Designing a minibinder against a Solitalea hemerythrin-like protein

Our target is a hemerythrin-like domain-containing protein from Solitalea, shown here as: MTQKPLKRHSSLIPISQKHHDILVLAQLISSKMPVYKGKPSSFEERKQYALSFYTGHLKSYFKNEQFKVFSYFSGHDSEIDKLIQEISAEQEKIIQLFEQLSENENASEVMNQISTLLIHNIRLQERKLFQLIQQRFSDQHLSDFKP

Our starting binder is: SEEEREERVKELKKEIAKRLRKLEGKSAKEMVKSVKKFLKSVDVTEDELEHLKSFALLEIIAYAQQQGEDEVPENYKEEL

Predicted complex (target, then binder):
Amino acid sequence: MTQKPLKRHSSLIPISQKHHDILVLAQLISSKMPVYKGKPSSFEERKQYALSFYTGHLKSYFKNEQFKVFSYFSGHDSEIDKLIQEISAEQEKIIQLFEQLSENENASEVMNQISTLLIHNIRLQERKLFQLIQQRFSDQHLSDFKP
Amino acid sequence: SEEEREERVKELKKEIAKRLRKLEGKSAKEMVKSVKKFLKSVDVTEDELEHLKSFALLEIIAYAQQQGEDEVPENYKEEL
Repeated sequence: MTQKPLKRHSSLIPISQKHHDILVLAQLISSKMPVYKGKPSSFEERKQYALSFYTGHLKSYFKNEQFKVFSYFSGHDSEIDKLIQEISAEQEKIIQLFEQLSENENASEVMNQISTLLIHNIRLQERKLFQLIQQRFSDQHLSDFKP
Repeated sequence: SEEEREERVKELKKEIAKRLRKLEGKSAKEMVKSVKKFLKSVDVTEDELEHLKSFALLEIIAYAQQQGEDEVPENYKEEL
């Protein structure tokens, strides 16, 4: 029996690799994540890790690197444009939730909302947006994308 | 020394990540089987083993989420 991996165009592979790291973050900050022996994983430690990841990596990624992807592929297909709008609006919500997280009020609920939205956002990009882009753009158009 | 043990754990995490990267596109079940086999071969403390299992599970769940496996069966946490 053969299993077919999710096929990703080489121009999109670096982006998908960053999405893997974001999904790891989403799992770490979920209330479903078990505390494991040998490494403290208190709520406060997970919160500080999430904020550090956000300020050091994720905010810039959404504002800059993701914007480059969306700008390059928008304006060509109405279904793709609609997905880009949905994904971008959700990223703005995620950013707002991270900003709220630093205020300590309802932080547990905010972290769960961030986890849920991160997973949804990445799956929407990987399972729908990138699939449509690969289906509807030529190999040359994809190969010309420079991040 | 404790520094040497920490370095060994870091190297084992790199090996787990490398093994999982080679299995990208495969099922979470196949990834769990590969890591379980690897972890049986390593000489680490019980605390280090639990840490490595937790690391591996996070990586496997991330791959599963990205690749379209909507659920990771609950027994995968215990199987490791």

Every structure and every verdict on binding comes from prediction, and nothing has been measured.

We begin with E59Q. The binder's Glu59, in helix 3, lies against the target's His20 and hydrogen-bonds to it. The replacement is predicted to stabilize the complex, so this candidate becomes the current lead. Glutamine keeps both interactions, and a neutral amide may be easier to bury than a charge. Elsewhere, binder His51 gains a hydrogen bond to the backbone of target Lys37, while binder Gln65 loses its backbone bond to target Arg123.

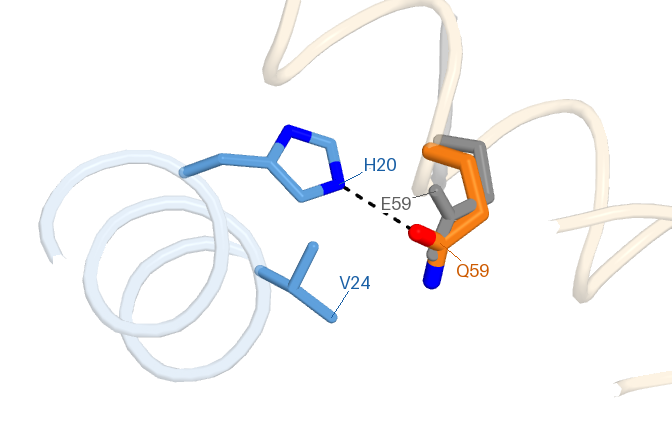
E59Q beside target His20 and Val24, with the old side chain gray, the new one orange and target residues blue. Dashes in these pictures mark polar contacts in a single prediction; the text follows the consensus of the predictions, so the two can differ.

Next is I61K, at a helix 3 isoleucine that rests against target Gln27. This candidate ranks lower. Lysine still reaches Gln27, but the binder shifts, and its His51 and Ser54 lose their hydrogen bonds to the backbone of target Lys37. The cost may lie in that shift more than in the lysine's own contact.

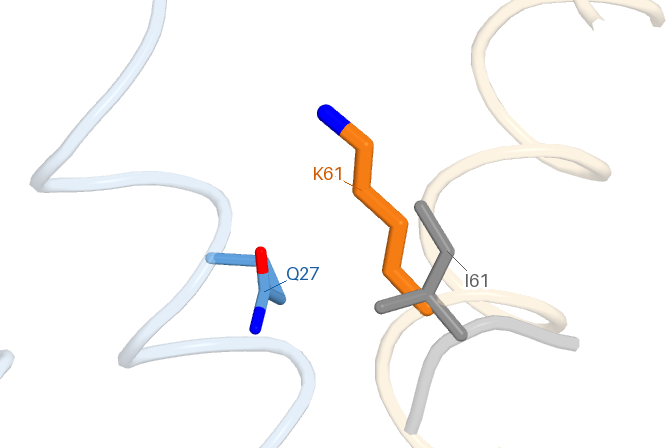
I61K beside target Gln27.

Now take F55Y, L58N and Y63W together. Binder Phe55 grazes target Tyr36, Leu58 nestles against target Leu28, Met33 and Tyr36, and Tyr63 leans on target His20. The candidate ranks far lower, and the binder can no longer be placed with confidence. A polar asparagine on that hydrophobic patch is a plausible culprit, though we cannot separate the three replacements.

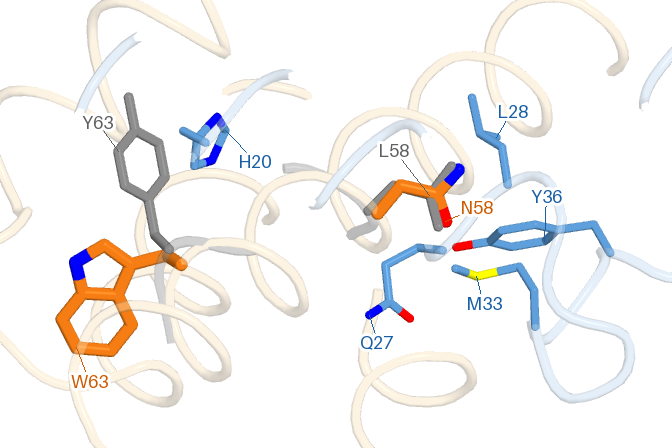
L58N and Y63W with target His20, Gln27, Leu28, Met33 and Tyr36.

E74M takes us to helix 4, where the binder's glutamate has no consistent contact with the target. The prediction is a destabilized complex. Methionine does reach target Pro34, but binder Ser54 loses its bond to the backbone of target Lys37. A new contact at the edge apparently need not pay for disturbing an existing one.

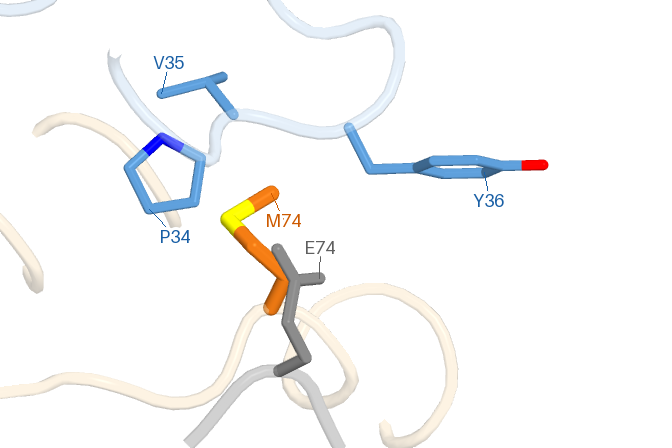
E74M near target Pro34, Val35 and Tyr36.

With H51D we replace a histidine that lies along the target loop at Tyr36, Lys37 and Gly38 and hydrogen-bonds to the Lys37 backbone. This ranks below the current lead. Aspartate touches only Lys37, and the backbone bonds from binder positions 51 and 54 both disappear. An acid beside a lysine looks attractive, but it probably cannot match the ring's coverage or its ability to donate a hydrogen bond.

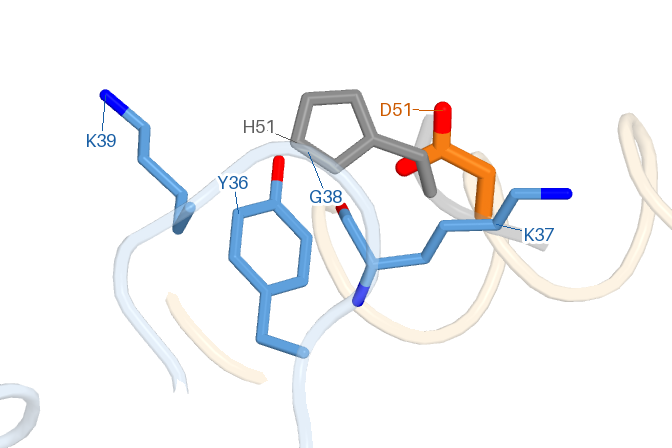
H51D beside target Tyr36, Lys37, Gly38 and Lys39.

What about L58K? Here the only change is to the leucine that meets target Leu28, Met33 and Tyr36. It is predicted to destabilize the complex severely, and no reliable binding arrangement emerges. Burying a charge among those side chains would be costly, so we can infer that this patch needs a hydrophobic partner.

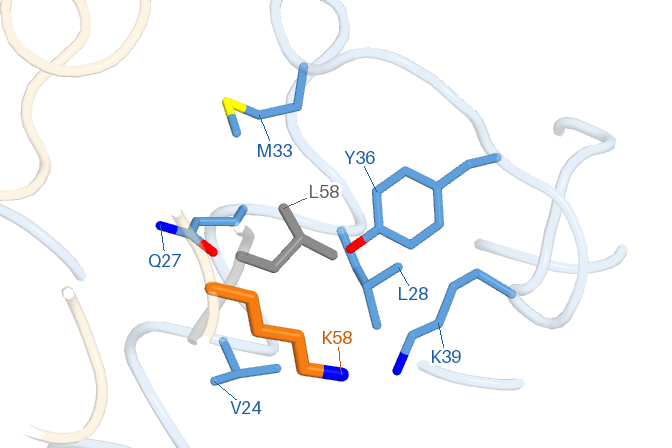
L58K among target Val24, Gln27, Leu28, Met33, Tyr36 and Lys39.

E24L alters a binder loop residue with no lasting hold on the target. The candidate ranks lower. Leucine finds no partner either. Binder Lys77 picks up target Tyr36, but Leu58 loses it, and His51 and Ser54 let go of the target's Lys37 backbone. The contacts do not explain how the effect travels so far.

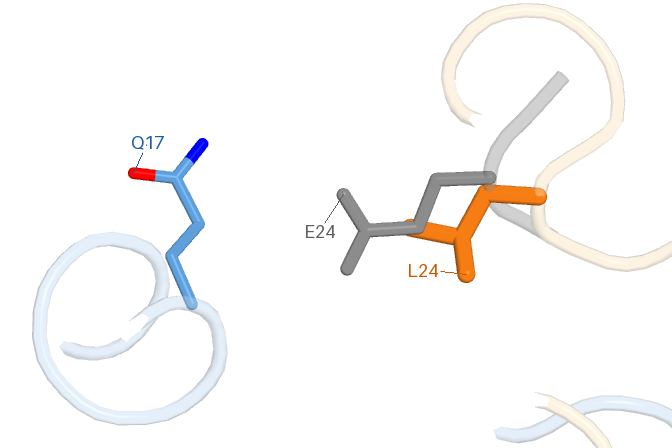
E24L with target Gln17.

Consider Q66N. The binder's Gln66 sits against target Leu23 and Glu126 and hydrogen-bonds to the backbone of target Ser16. Shortening it is predicted to destabilize the complex. Asparagine still touches Leu23 and Glu126 but misses Ser16, probably because the same amide now has less reach. Contacts around target Tyr36 rearrange too, and the bonds to the Lys37 backbone are lost.

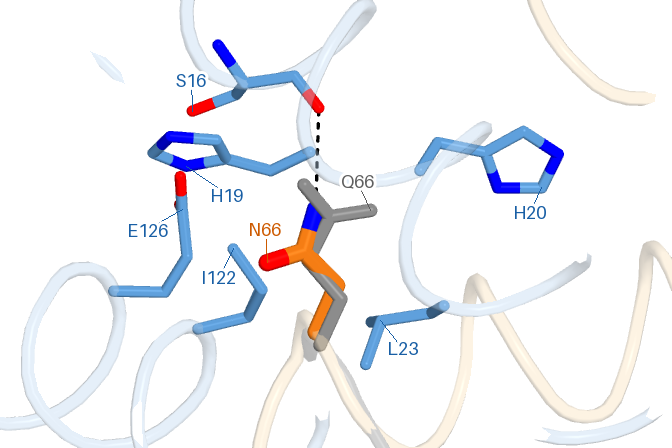
Q66N among target Ser16, His19, His20, Leu23, Ile122 and Glu126.

The next candidate combines H51N, Q66D and K77A. The original residues each hydrogen-bond to the target's backbone: His51 at Lys37, Gln66 at Ser16 and Lys77 at Val35. It falls far down the ranking, with no trustworthy placement of the binder. Those bonds are all put at risk, and the aspartate might be repelled by target Glu126, but no single replacement can be blamed.

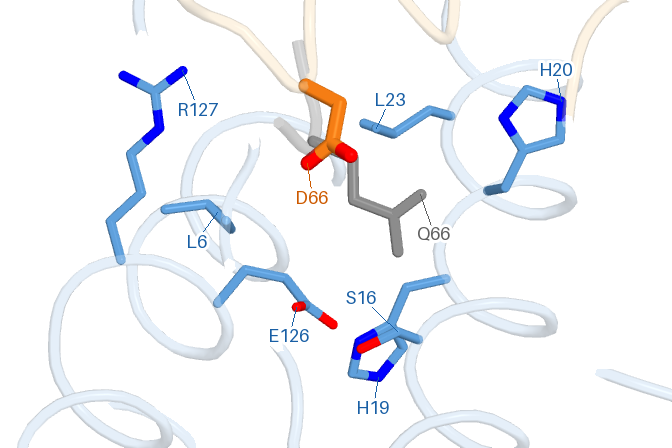
Q66D with target Leu6, Ser16, His19, His20, Leu23, Glu126 and Arg127.

G25F, A64Y and K77W bring in three aromatic rings. Binder Gly25 only brushes target Pro5, Ala64 has no regular partner, and Lys77 bonds to the backbone of target Val35. Together they rank lower. The phenylalanine still only brushes Pro5, the tyrosine reaches target Met1, and the tryptophan trades the hydrogen bond for contact with target Met33 and Pro34. Even with new backbone bonds to target Arg123, the added bulk does not pay off, and the contacts leave the cause unclear.

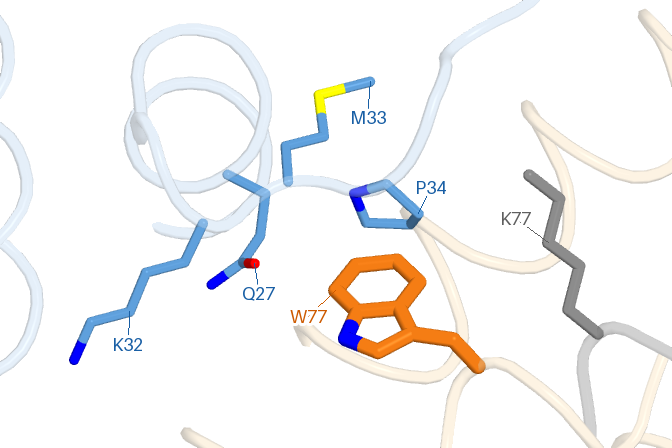
K77W near target Gln27, Lys32, Met33 and Pro34, with the old binder laid onto the new pose.

D47N removes the charge from a binder aspartate that forms a salt bridge with target Lys37. The complex is predicted to be destabilized. Asparagine makes no persistent contact, and binder His51 also loses its bond to the Lys37 backbone. The charge pair likely helps hold this end of helix 3 against the loop.

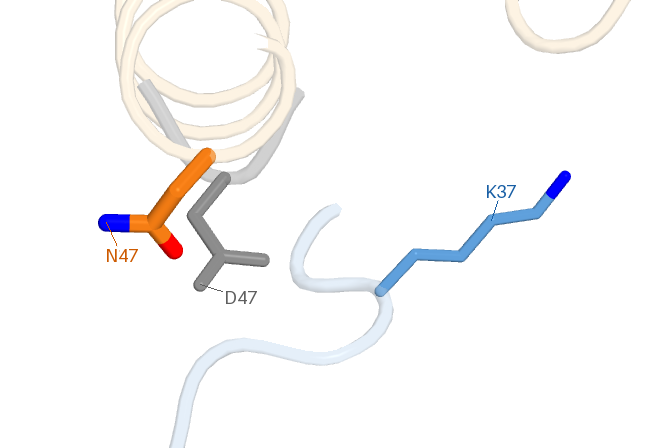
D47N beside target Lys37.

At the other end of that helix we try Q67R, where the glutamine hydrogen-bonds to the backbone of target Leu6. This ranks higher and joins Gln59 in the current lead. Arginine keeps that bond, adds one between the two backbones, and lies along target Leu6 and Arg8. The backbone of binder Ala64 also engages target Arg127. These gains seem to outweigh having a like charge near Arg8.

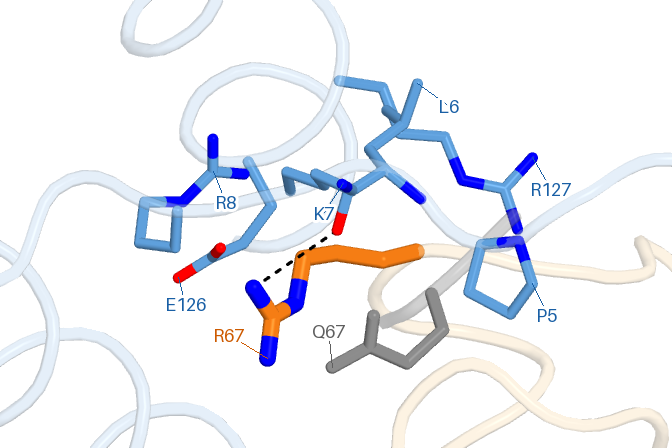
Q67R with target Pro5, Leu6, Lys7, Arg8, Glu126 and Arg127.

Now we combine S54D, I61A and Q65L. Binder Ser54 touches target Tyr36 and bonds to the backbones of Val35 and Lys37. Ile61 contacts target Gln27 and Pro34, while Gln65 bonds to target Gln27, touches Ile119 and reaches Arg127 through its own backbone. The set is predicted to stabilize the complex, and all three replacements enter the current lead.

Aspartate keeps only the Tyr36 contact, and alanine hardly meets Gln27. Leucine lies against Gln27, with its backbone bonded to both Arg123 and Arg127. Binder Leu58 also gains a hold on Gln27, though some contacts elsewhere go, including one of binder Arg67's bonds to target Leu6. The helix may be settling more snugly around Gln27, but the credit belongs to the group.

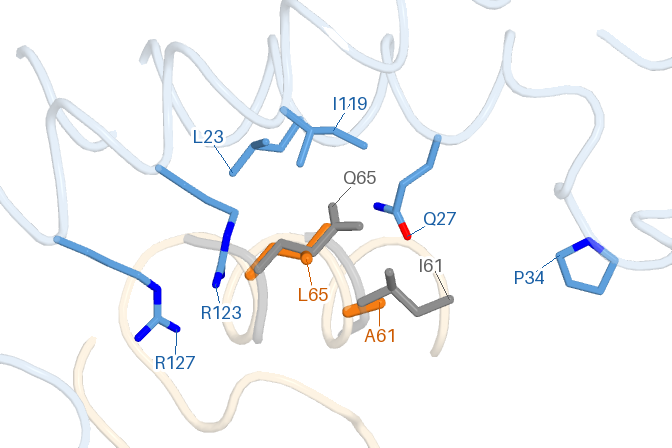
Q65L and I61A with target Leu23, Gln27, Pro34, Ile119, Arg123 and Arg127.

A61K revisits the binder position that now only skims target Gln27. The ranking is essentially unchanged, and the current lead keeps its alanine. Lysine also skims Gln27, and binder Glu69 picks up target Thr2. Lysine cost something when it replaced isoleucine, so its effect seems to depend on what it replaces and on its neighbors.

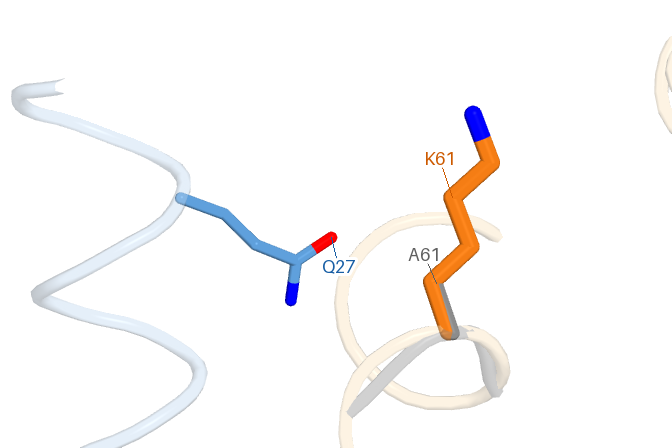
A61K beside target Gln27.

In Y63L we exchange the tyrosine that leans on target His20. Down the ranking it goes. Leucine still touches His20, while binder Arg21 loses contact with target Gln17. A flat aromatic ring may fit the histidine better than a branched side chain does.

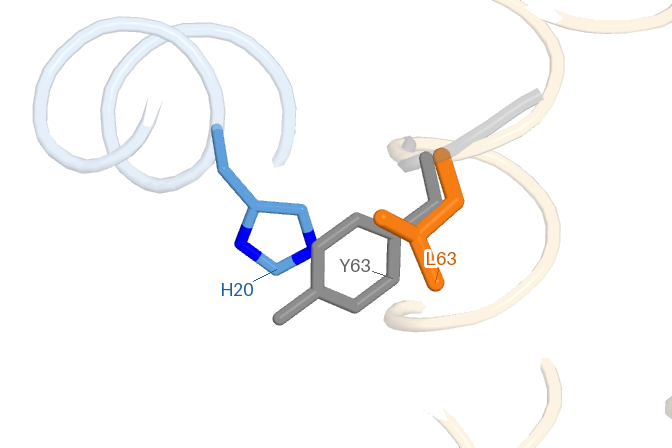
Y63L beside target His20.

F55L changes a binder phenylalanine that has only a glancing contact with target Tyr36. It is predicted to destabilize the complex. Leucine loses even that touch, and binder Gln59 loses its hydrogen bond to target His20. The ring may help position its neighbors, a role its own contacts would not reveal.

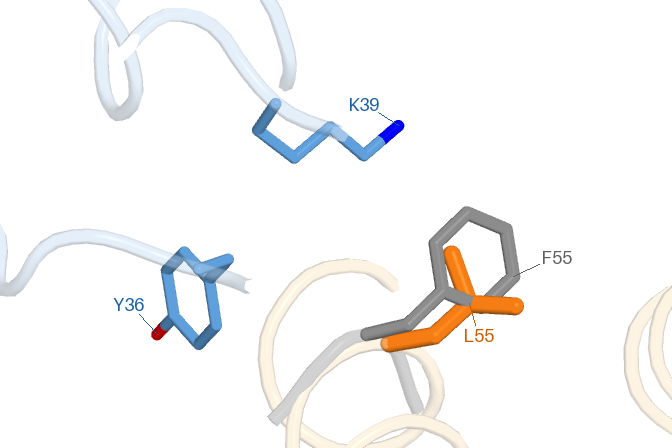
F55L near target Tyr36 and Lys39.

We return to binder Gln66 with Q66R. In the current lead it contacts target Ser16, Leu23 and Glu126, hydrogen-bonding to the Ser16 backbone and to Glu126. The arginine candidate ranks lower. It keeps the Ser16 bond but loses the one to Glu126, despite the opposite charges. The backbone bonds from binder Ala64 and Leu65 to target Arg127 also go, though a few contacts appear elsewhere. With both shorter and longer residues ranking lower, glutamine seems to be the size that fits.

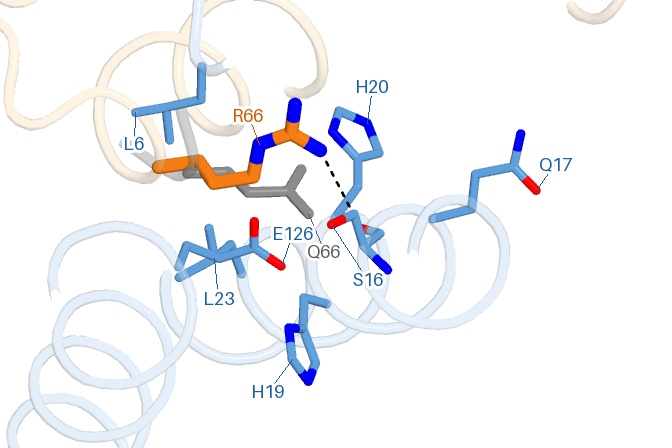
Q66R among target Leu6, Ser16, Gln17, His19, His20, Leu23 and Glu126.

Then come L58A, A64Q and G68M. Binder Leu58 now contacts target Val24, Gln27, Leu28, Met33 and Tyr36, while the backbones of Ala64 and Gly68 bond to target Arg127. The predicted destabilization is large, and the binder finds no dependable position. Losing the leucine's hydrophobic bulk would fit what we saw with L58K, although the other two replacements may contribute.

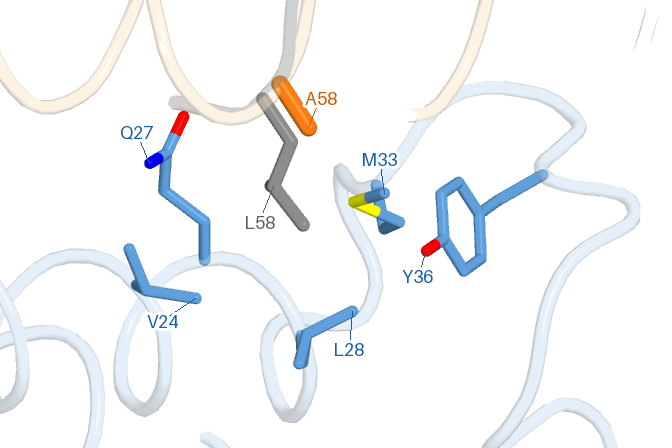
L58A with target Val24, Gln27, Leu28, Met33 and Tyr36, the variant laid onto the earlier design's pose.

Y76K replaces a helix 4 tyrosine that makes no sustained contact with the target. This candidate ranks lower. Lysine makes none either, and binder Asp47 even regains its salt bridge to target Lys37. The contacts offer no explanation, though the tyrosine might support the binder's own fold.

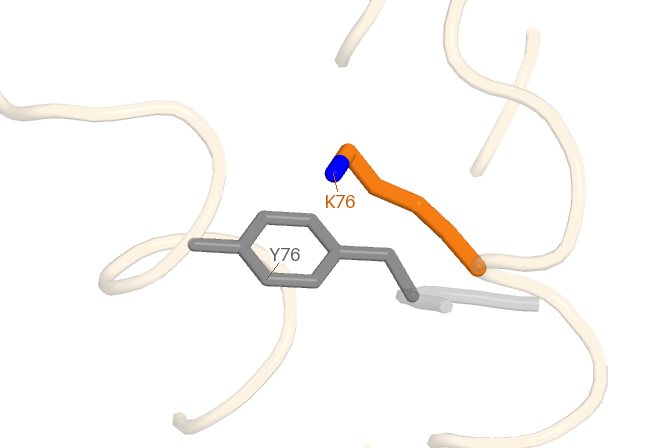
Y76K, with no target residue close enough to be drawn.

The best design overall therefore carries S54D, E59Q, I61A, Q65L and Q67R. It ranks far higher than the start, and its interface is predicted with confidence. Its sequence is: SEEEREERVKELKKEIAKRLRKLEGKSAKEMVKSVKKFLKSVDVTEDELEHLKDFALLQIAAYALQRGEDEVPENYKEEL

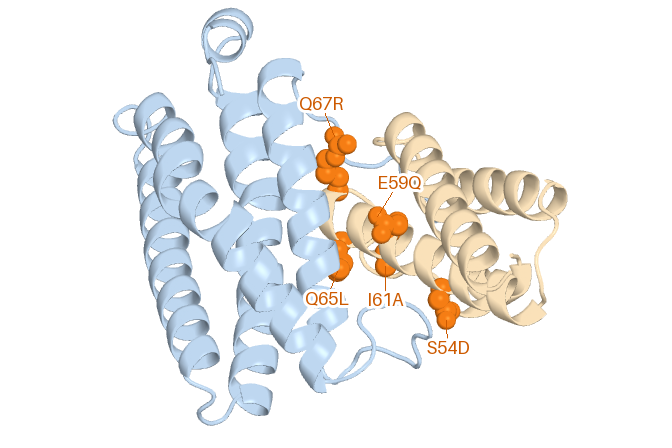
The final complex, with the target pale blue, the binder pale orange and the side chains that differ from the start as orange spheres.

So what does this target want? The predictions favor an interface carried by binder helix 3, with a hydrophobic leucine at 58 against target Val24, Leu28, Met33 and Tyr36. They favor glutamine at 59 and tyrosine at 63 for target His20, and glutamine at 66 to span target Ser16 and Glu126. At one end, histidine at 51 holds the target's Lys37 loop, and aspartate at 47 is preferred although its salt bridge comes and goes. At the other, arginine at 67 lies along target Leu6, while the binder's backbone and Asp70 engage target Arg123 and Arg127. Asp54, Ala61 and Leu65 are favored as a set.

The predictions argue most strongly against a charge at 58, and also against resizing 66 or giving up the rings at 51, 55 and 63. Hydrophobic additions at the edges bring no predicted gain here, and even residues that scarcely meet the target, such as the binder's Glu24 and Tyr76, are not free to change.